Student: The target is DarP, the dual-action ribosomal maturation protein from Pseudomonadota, and the binder is a 66-residue minibinder. These are the sequences.

Target, DarP: MPDSEMQEDEEISRSQRKRDVEALQEIGERLVTLNASRLAQLDIPDNLRDAVREAKRLTANGAIRRQKQYIGKLMRNVDPAPILAKFQEWDGKSREQAAKFHELERWRDRLLADDKLISELILAHPRADVQRLRTLIRNANKEQAAGRPPKSSRELFKELRQLMLEESGPEDETDNEDYTQQDD

Binder, starting design: QEEGYTENELDMLEELGEEYAEQLAAAAASGDNSGSEIDEITFNFEDELDELLEMFEELQRYRRRQ

A model of the two together, with the target as the first chain:
Amino acid sequence: MPDSEMQEDEEISRSQRKRDVEALQEIGERLVTLNASRLAQLDIPDNLRDAVREAKRLTANGAIRRQKQYIGKLMRNVDPAPILAKFQEWDGKSREQAAKFHELERWRDRLLADDKLISELILAHPRADVQRLRTLIRNANKEQAAGRPPKSSRELFKELRQLMLEESGPEDETDNEDYTQQDD
Amino acid sequence: QEEGYTENELDMLEELGEEYAEQLAAAAASGDNSGSEIDEITFNFEDELDELLEMFEELQRYRRRQ
């Protein structure tokens, strides 16, 4: 039956049911790609979990396709919202972390090129250990000029990562400790 | 051409691997129910590794468009 499947799709609430089935199939396909620890984070029935594991073992294309269709059918008895929320959580976290990582790399490169930019970093992150940062920048440029392993550049990146990831409130008292170390 | 990880990405991978090895060593030294604890440590490591690798993929996509 060609596109005249318009014929009887209305018996199943045609357009909505078709989108629901396709969405469930897409969810099922993504479940098959998850590693064991991510699959374990999902609160799903054992029969769905076992069906996903079986799909991972199959090698024949026809068998894989049928197993994925079966997984899509099992998804009809499962609330997909928590699964989709986890997918969104993982995807959003990856993008956010990549943006932060890129910003860290940009800061590192800018500081290595012009250490005057430390003043901008300190305004945004008062917990910065200025003495340590200057030492790392100096040593990183020295190591690069000498063709040595980029030990100080790696440490600089770690320092920046700590600063930008530690935006917790009151525990910022460690800034005073960093400043005291700078005096000595 | 094959794209390797940057120095900073390699450093994060090394750091994660060192933490995993330390947690496994601590679990082995404790001796209590170490099989179950090792499974939990390994699951957490695998999740953190996937998360890190996914971030690297997004980052590499971003860099190519620059």
């Amino acid at each position: 039956m060609p596109d005249s499947e318009m014929q009887e799709d209305e018996e199943i609430s045609r357009s909505q049911r078709k989108r629901d089935v396709e969405a469930l199939q897409e969810i099922g396909e993504r479940l098959v790609t998850l590693n064991a620890s991510r699959l374990a984070q999902l609160d799903i029935p054992d029969n769905l979990r076992d069906a996903v594991r079986e799909a991972k073992r199959l090698t024949a294309n026809g068998a894989i396709r049928r197993q994925k269709q079966y997984i899509g059918k099992l998804m009809r008895n499962v609330d997909p919202a928590p699964i989709l929320a986890k997918f969104q959580e993982w995807d959003g976290k990856s993008r956010e972390q990549a943006a932060k990582f890129h910003e860290l790399e940009r800061w590192r490169d800018r500081l290595l090129a012009d250490d005057k930019l430390i003043s901008e970093l300190i305004l945004a992150h008062p917990r910065a250990d200025v003495q340590r940062l200057r030492t790392l920048i100096r040593n990183a440029n020295k190591e690069q000029a000498a063709g040595r392993p980029p030990k100080s550049s790696r440490e600089l990146f770690k320092e920046l990562r700590q600063l930008m990831l530690e935006e917790s409130g009151p525990e910022d008292e460690t800034d005073n400790e960093d400043y005291t170390q700078q005096d000595d | 051409q094959e794209e390797g990880y940057t120095e900073n990405e390699l450093d994060m991978l090394e750091e994660l691997g060192e933490e995993y090895a330390e947690q496994l060593a601590a679990a082995a030294a404790s001796g209590d129910n170490s099989g179950s604890e090792i499974d939990e440590i390994t699951f957490n490591f695998e999740d953190e590794l996937d998360e890190l690798l996914e971030m690297f993929e997004e980052l590499q996509r971003y860099r190519r468009r620059q």

How does the starting design sit on the target?

Tutor: The prediction can't place it with confidence, so no starting contact can be trusted. The binder has two helices that matter here: helix 1, which includes Glu7 to Glu15, and helix 2, which includes Phe43 to Arg63. Both are rich in acidic residues, while DarP carries many lysines and arginines. Everything we discuss, structures and binding outcomes alike, is computed by a model; none of it is measured.

Student: Glu9 is in helix 1, and its partner is unknown because the pose is unclear. Could p.Glu9Phe give the binder a tighter predicted hold on the target?

Tutor: No, the predicted hold is looser. The mutation trades an acid for a large aromatic ring, but the new complex has no trustworthy pose either, so contacts can't explain the result. The starting design remains the working design.

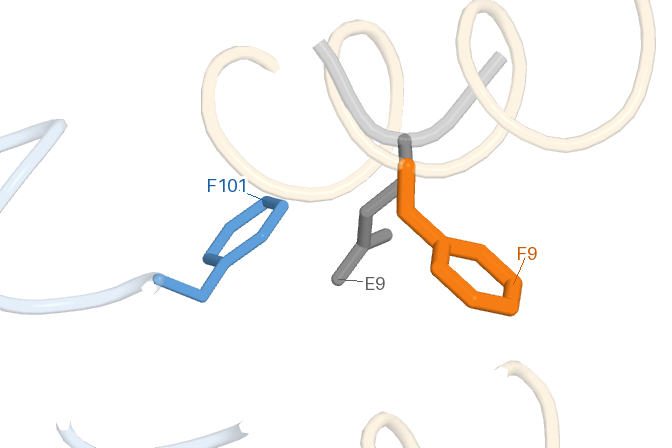
Close-up of p.Glu9Phe, with the old side chain in gray, the new one in orange and the target's Phe101 in blue. Throughout, dashed lines are the polar contacts of just the one model drawn; a bond that most other predictions lack is treated as absent in the text.

Student: Sorry for my English, but I want to ask about p.Glu7Asp + p.Asp47Asn + p.Asp50Gln, one residue in helix 1 and two in helix 2, all without known contacts. After these mutations, is the predicted binding going down?

Tutor: No, it goes up instead, and the complex now has a pose worth reading. The binder's Asp7 lies against the target's Arg154, Asn47 sits lightly near Asn35, Ser37 and Arg38, and Gln50 rests on Asn35. An acid beside an arginine is a sensible pairing, but the three changes come together, so none can claim the gain. All three carry forward into the working design.

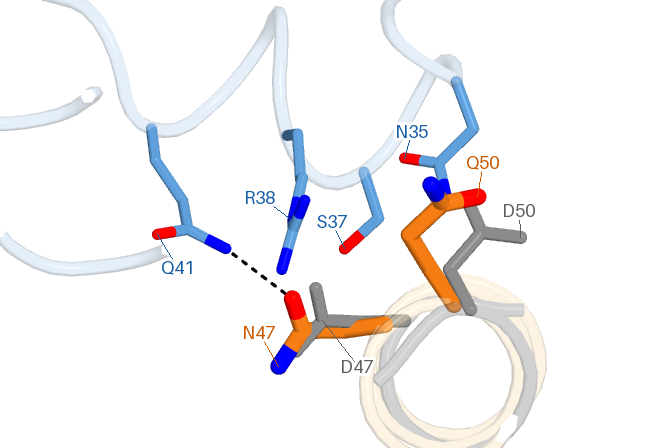
Close-up of p.Asp47Asn and p.Asp50Gln, with the target's Asn35, Ser37, Arg38 and Gln41.

Student: In helix 2 of the working design, Glu54 makes a salt bridge with the target's Arg38 and a hydrogen bond to Ser94, and Glu58 lies against Ser94 and Arg95. True or false: p.Glu54Leu + p.Glu58Asp makes the binder a weaker predicted binder of the target?

Tutor: True, it becomes much weaker in the prediction, and the confident pose is lost. Leucine has no charge to pair with Arg38, which probably hurts, but this round can't separate that from the shorter acid at 58. The working design stays as it is.

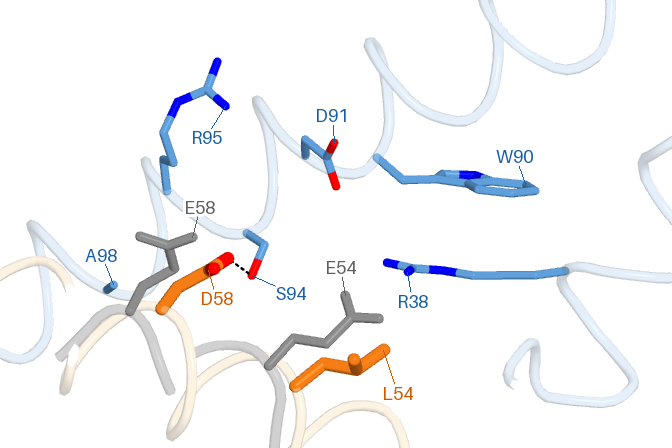
Close-up of p.Glu54Leu and p.Glu58Asp, with the target's Arg38, Ser94, Arg95 and Ala98 among the residues drawn.

Student: Also in helix 2, Met55 nestles against the target's Gln97, Ala98 and Phe101, and Leu59 against Ala98, Phe101 and His102. Could p.Met55Gln + p.Leu59Met give a tighter predicted hold?

Tutor: No, a far looser one is predicted, again without a reliable pose. Glutamine is polar where methionine met Ala98 and Phe101, so lost hydrophobic contact is a likely reason. Leu59 changes to another hydrophobic residue, but the pair is tested together and its share is unknown. Neither mutation is kept.

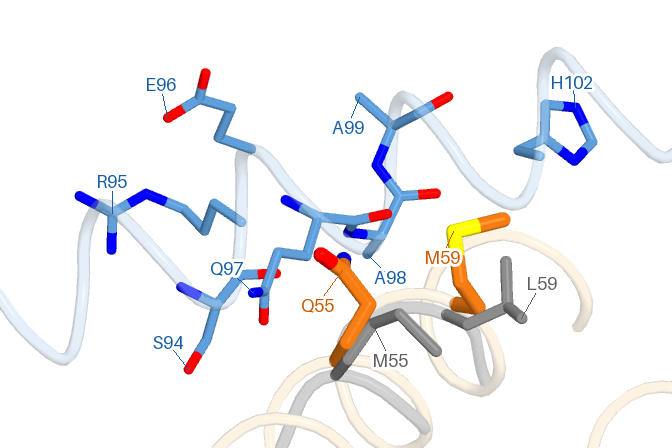
Close-up of p.Met55Gln and p.Leu59Met, laid onto the earlier design's pose, with the target's Gln97, Ala98 and His102 among the residues drawn.

Student: Asn47, near the start of helix 2, only lightly meets the target's Asn35, Ser37 and Arg38. After p.Asn47Leu, is the predicted binding going down?

Tutor: No, it stays about level. Leu47 rests on Ser37 alone. The old contacts were slight, so there was perhaps little to lose, and leucine finds no clear hydrophobic partner to gain from. The working design keeps Asn47.

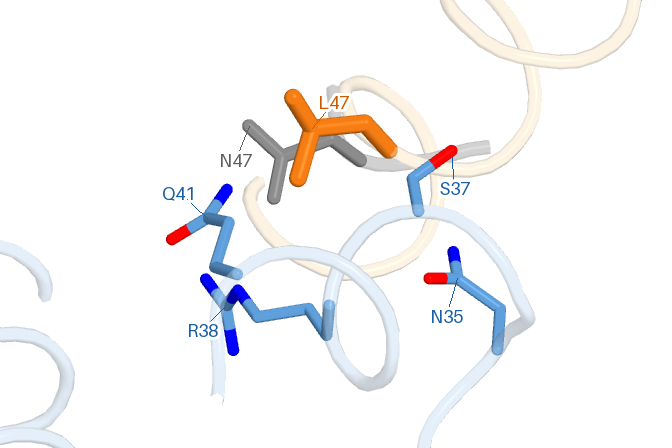
Close-up of p.Asn47Leu, with the target's Asn35, Ser37, Arg38 and Gln41.

Student: Back to Glu54, with its salt bridge to the target's Arg38 and hydrogen bond to Ser94. True or false: p.Glu54Phe alone makes the binder a weaker predicted binder?

Tutor: True, it is predicted to be weaker, and the pose is no longer dependable. Phenylalanine is large but uncharged, so it can't replace the salt bridge. This is a single mutation, so the drop belongs to position 54, and it fits the earlier loss with leucine there. Glu54 stays.

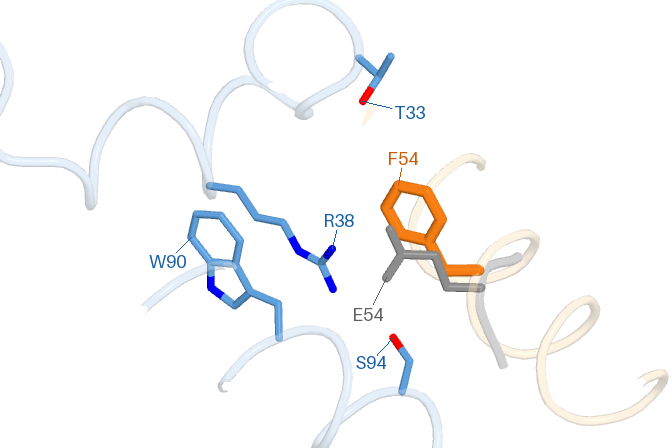
Close-up of p.Glu54Phe, with the target's Thr33, Arg38, Trp90 and Ser94.

Student: Now three helix 2 residues change at once: Met55, against the target's Gln97, Ala98 and Phe101; Glu58, against Ser94 and Arg95; and Leu59, against Ala98, Phe101 and His102. Could p.Met55Ser + p.Glu58His + p.Leu59Asn tighten the predicted hold?

Tutor: No, the predicted hold becomes far looser, and the model can't settle on a pose. Serine and asparagine are polar replacements for two hydrophobic side chains, which probably weakens the contact around Ala98 and Phe101. The round doesn't tell us how much each position contributes. The working design is unchanged.

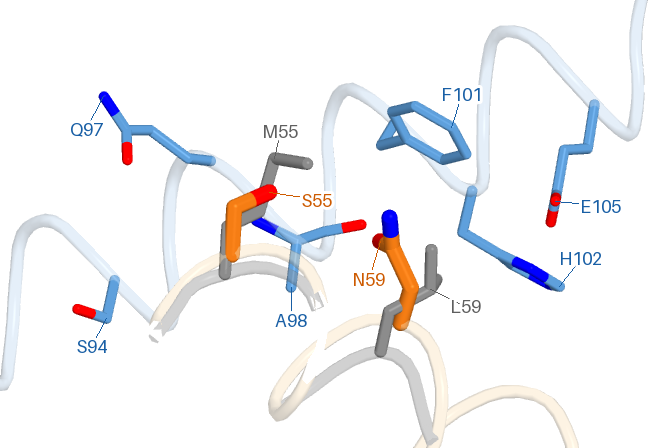
Close-up of p.Met55Ser and p.Leu59Asn, laid onto the earlier design's pose, with the target's Gln97, Ala98, Phe101 and His102 among the residues drawn.

Student: In helix 1, Asn8 leans on the target's Phe157. After p.Asn8Asp, is the predicted binding going down?

Tutor: No, it goes up. Asp8 keeps the contact with Phe157 and adds a salt bridge with the target's Arg108. It also comes near Glu105, another negative charge, which should be unfavorable. The likely reading is that the new ion pair outweighs that cost. The mutation stands alone, so the predicted gain is its own, and Asp8 joins the working design.

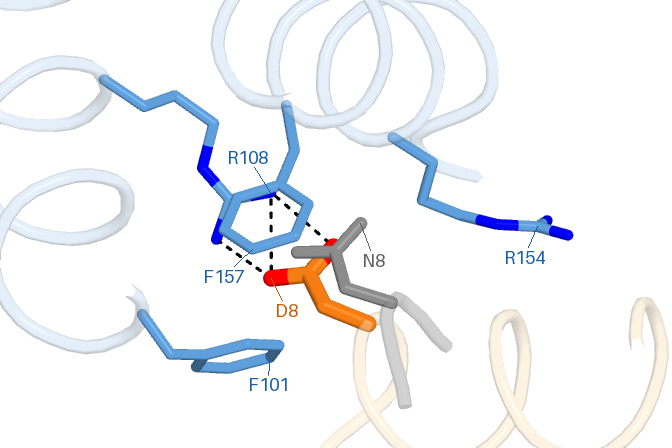
Close-up of p.Asn8Asp, with the target's Phe101, Arg108, Arg154 and Phe157.

Student: Two helix 1 acids now: Asp7 grazes the target's Pro150 and Arg154, and Glu15 makes salt bridges with Lys158 and Arg161. True or false: p.Asp7Glu + p.Glu15Asp makes a weaker predicted binder?

Tutor: False; the predicted binding barely shifts. Glu7 lies against Arg154, while Asp15 keeps its salt bridge with Lys158 but not the one with Arg161. Both positions remain negative beside basic residues, which may be why so little changes overall. With no gain, the working design keeps Asp7 and Glu15.

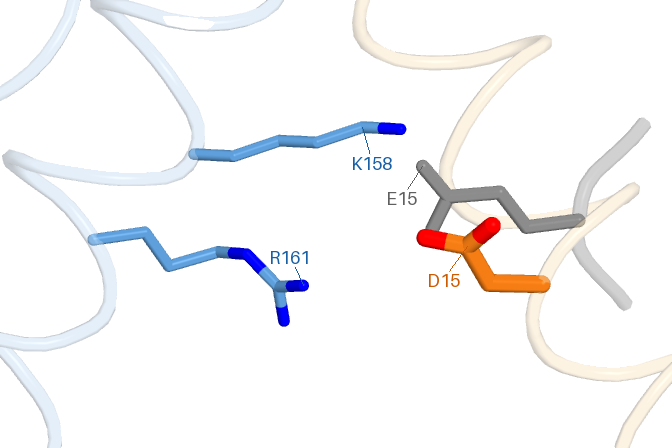
Close-up of p.Glu15Asp, with the target's Lys158 and Arg161.

Student: Asp8 has its salt bridge with the target's Arg108, its contact with Phe157 and the nearby Glu105. Glu9 lies against Phe101, and Phe43 in helix 2 covers Ala36 and Ser37. Could p.Asp8Ser + p.Glu9Pro + p.Phe43Ile give a tighter predicted hold?

Tutor: No, a far looser one is expected, even though many contacts survive. Ser8 has a hydrogen bond to Arg108 and touches Phe101 and Phe157, Pro9 still meets Phe101, and Ile43 keeps Ser37 but not Ala36. Serine can't form the ion pair that Asp8 makes, a plausible part of the loss, but the three effects can't be divided. None is carried forward.

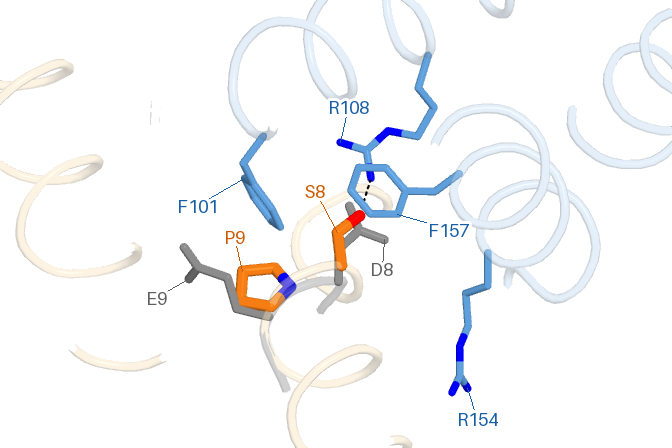
Close-up of p.Asp8Ser and p.Glu9Pro, with the target's Phe101, Arg108, Arg154 and Phe157.

Student: Glu51 in helix 2 has only slight contact with the target's Arg38 and Lys93. After p.Glu51Tyr, is the predicted binding going down?

Tutor: No, it stays about level. Tyr51 makes fuller contact with the same two residues. Nearby, the binder's Glu54 gains a hydrogen bond to Ser94, while Gln50 loses one to the backbone of Thr33. These gains and losses may cancel. Glu51 remains in the working design.

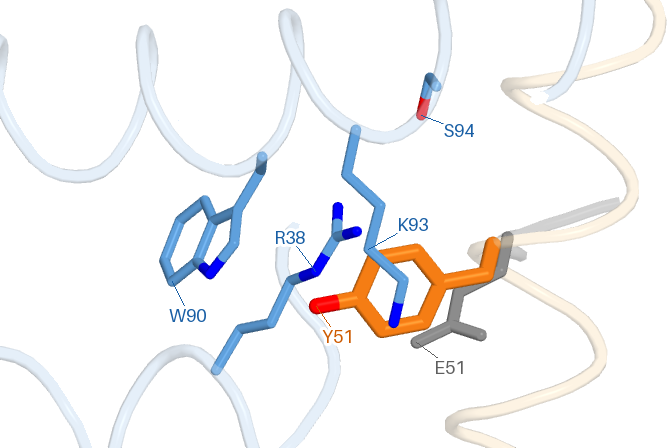
Close-up of p.Glu51Tyr, with the target's Arg38, Trp90, Lys93 and Ser94.

Student: Glu58 in helix 2 rests against the target's Ser94 and Arg95. True or false: p.Glu58Lys makes the binder a weaker predicted binder?

Tutor: True, much weaker in the prediction, with no pose to rely on. Lysine brings a positive charge to a spot beside Arg95, so repulsion is the likely problem. Here the mutation is alone, so the loss is clearly tied to it. The working design keeps Glu58.

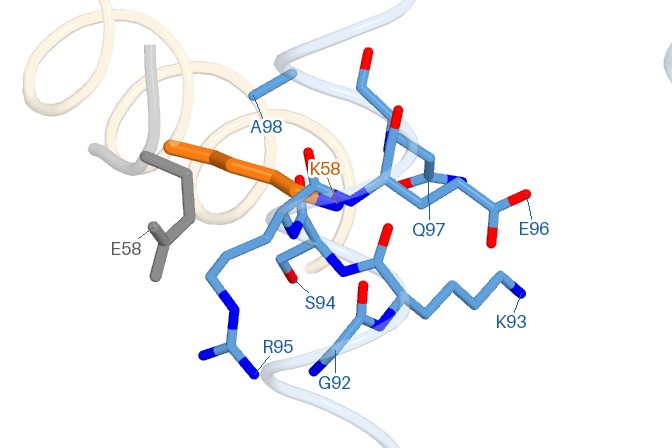
Close-up of p.Glu58Lys, laid onto the earlier design's pose, with the target's Lys93, Ser94, Arg95 and Ala98 among the residues drawn.

Student: Glu58 has those same neighbors, and Tyr62, one turn further along helix 2, sits against the target's Ala99 and His102. Could p.Glu58Gln + p.Tyr62Ala tighten the predicted hold?

Tutor: No, it is predicted to be far looser, and the placement is lost. Alanine removes the aromatic ring of Tyr62, so lost contact there may contribute, but glutamine at 58 arrives in the same round and can't be cleared or blamed. Both are dropped.

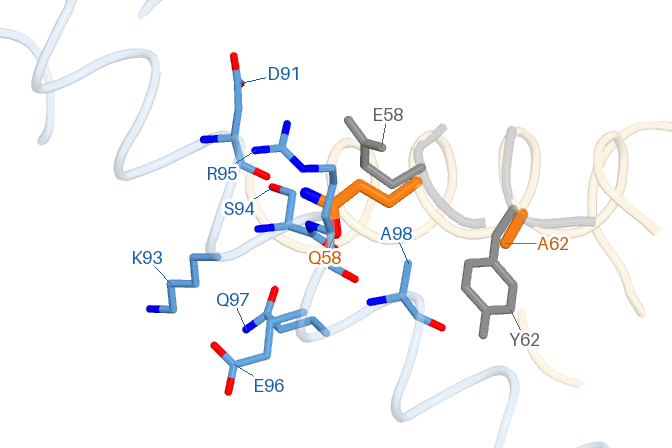
Close-up of p.Glu58Gln and p.Tyr62Ala, laid onto the earlier design's pose, with the target's Ser94, Arg95, Gln97 and Ala98 among the residues drawn.

Student: Asn47 now shows a hydrogen bond to the target's Asn35 and contact with Ser37. After p.Asn47Asp, which restores the starting residue, is the predicted binding going down?

Tutor: No, it goes up. Asp47 shows the same hydrogen bond and the same contact, so the listed contacts don't explain the gain. A negative charge in the neighborhood of the target's Arg38 may help, but that is only a guess. Asp47 enters the working design.

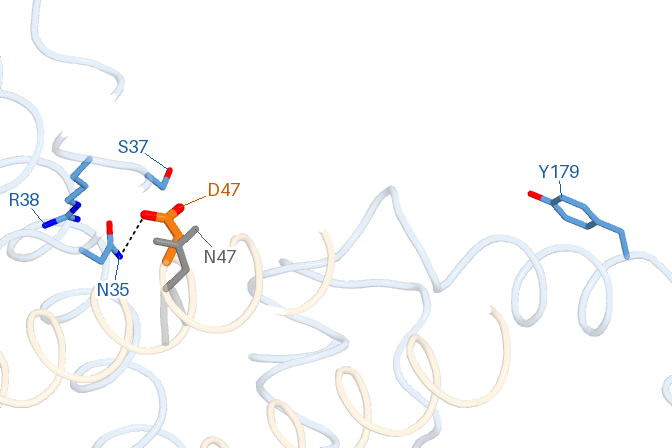
Close-up of p.Asn47Asp, with the target's Asn35, Ser37, Arg38 and Tyr179.

Student: Met12 in helix 1 touches the target's Phe101 and Arg161, and Glu58 in helix 2 touches Ser94 and Arg95. True or false: p.Met12Val + p.Glu58Val makes a weaker predicted binder?

Tutor: False, it becomes a stronger one in the prediction. Val12 keeps Arg161 but gives up Phe101, while Val58 keeps both old neighbors and adds Ala98. That extra hydrophobic contact is a reasonable explanation, though the two mutations aren't separated. Both are carried forward.

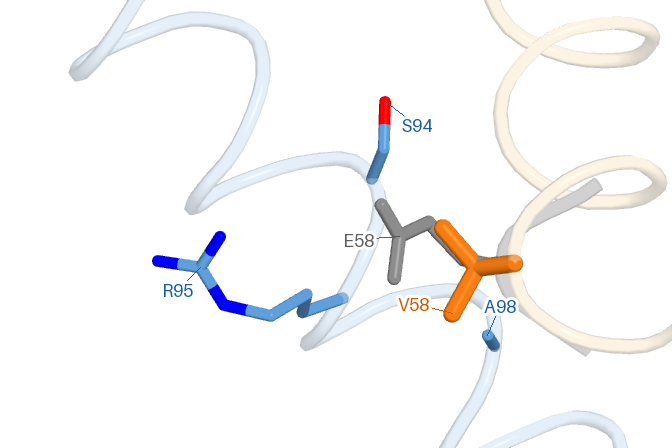
Close-up of p.Glu58Val, with the target's Ser94, Arg95 and Ala98.

Student: So which design is the best overall?

Tutor: This last working design, which is predicted to bind far better than the start and has a confident interface. It differs from the start by p.Glu7Asp, p.Asn8Asp, p.Met12Val, p.Asp50Gln and p.Glu58Val.

Best design: QEEGYTDDELDVLEELGEEYAEQLAAAAASGDNSGSEIDEITFNFEDELQELLEMFEVLQRYRRRQ

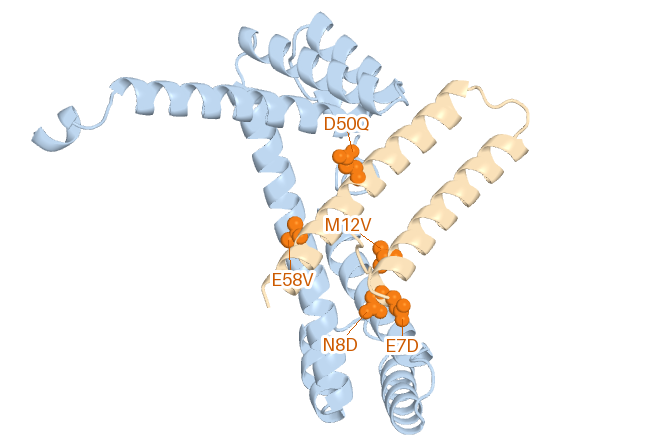
The whole final complex, with the target in pale blue, the binder in pale orange and the side chains that differ from the start as orange spheres.

Student: What does this target want from a binder?

Tutor: The predictions favor acids facing DarP's basic residues. In helix 1, Asp7 and Asp11 meet Arg154, Asp8 pairs with Arg108, and Glu15 pairs with Arg161. Asp8 has the clearest support, since it improves on asparagine by itself. At 7 and 15, swapping which acid is longer changes little. In helix 2, Glu54 pairs with Arg38 and should stay acidic: phenylalanine alone is worse, and leucine fails in a pair.

They also favor a hydrophobic patch where Met55, Val58 and Leu59 meet Ala98, with Met55 and Leu59 reaching Phe101 too. Polar replacements at 55 and 59 go with large losses, but always in combination, so their separate weights stay open. Position 58 accepts valine, at least alongside Val12, while lysine beside Arg95 is the clear thing to avoid.

Near Asn35, Gln50 uses its side chain to bond with the target's backbone, although its own benefit is never isolated. Position 47 is forgiving: leucine and asparagine score alike, and aspartate does better. Position 51 accepts glutamate or tyrosine. Tyr62 and Phe43 are best left alone until each is tested singly, because both change only in rounds that lose badly with other mutations present.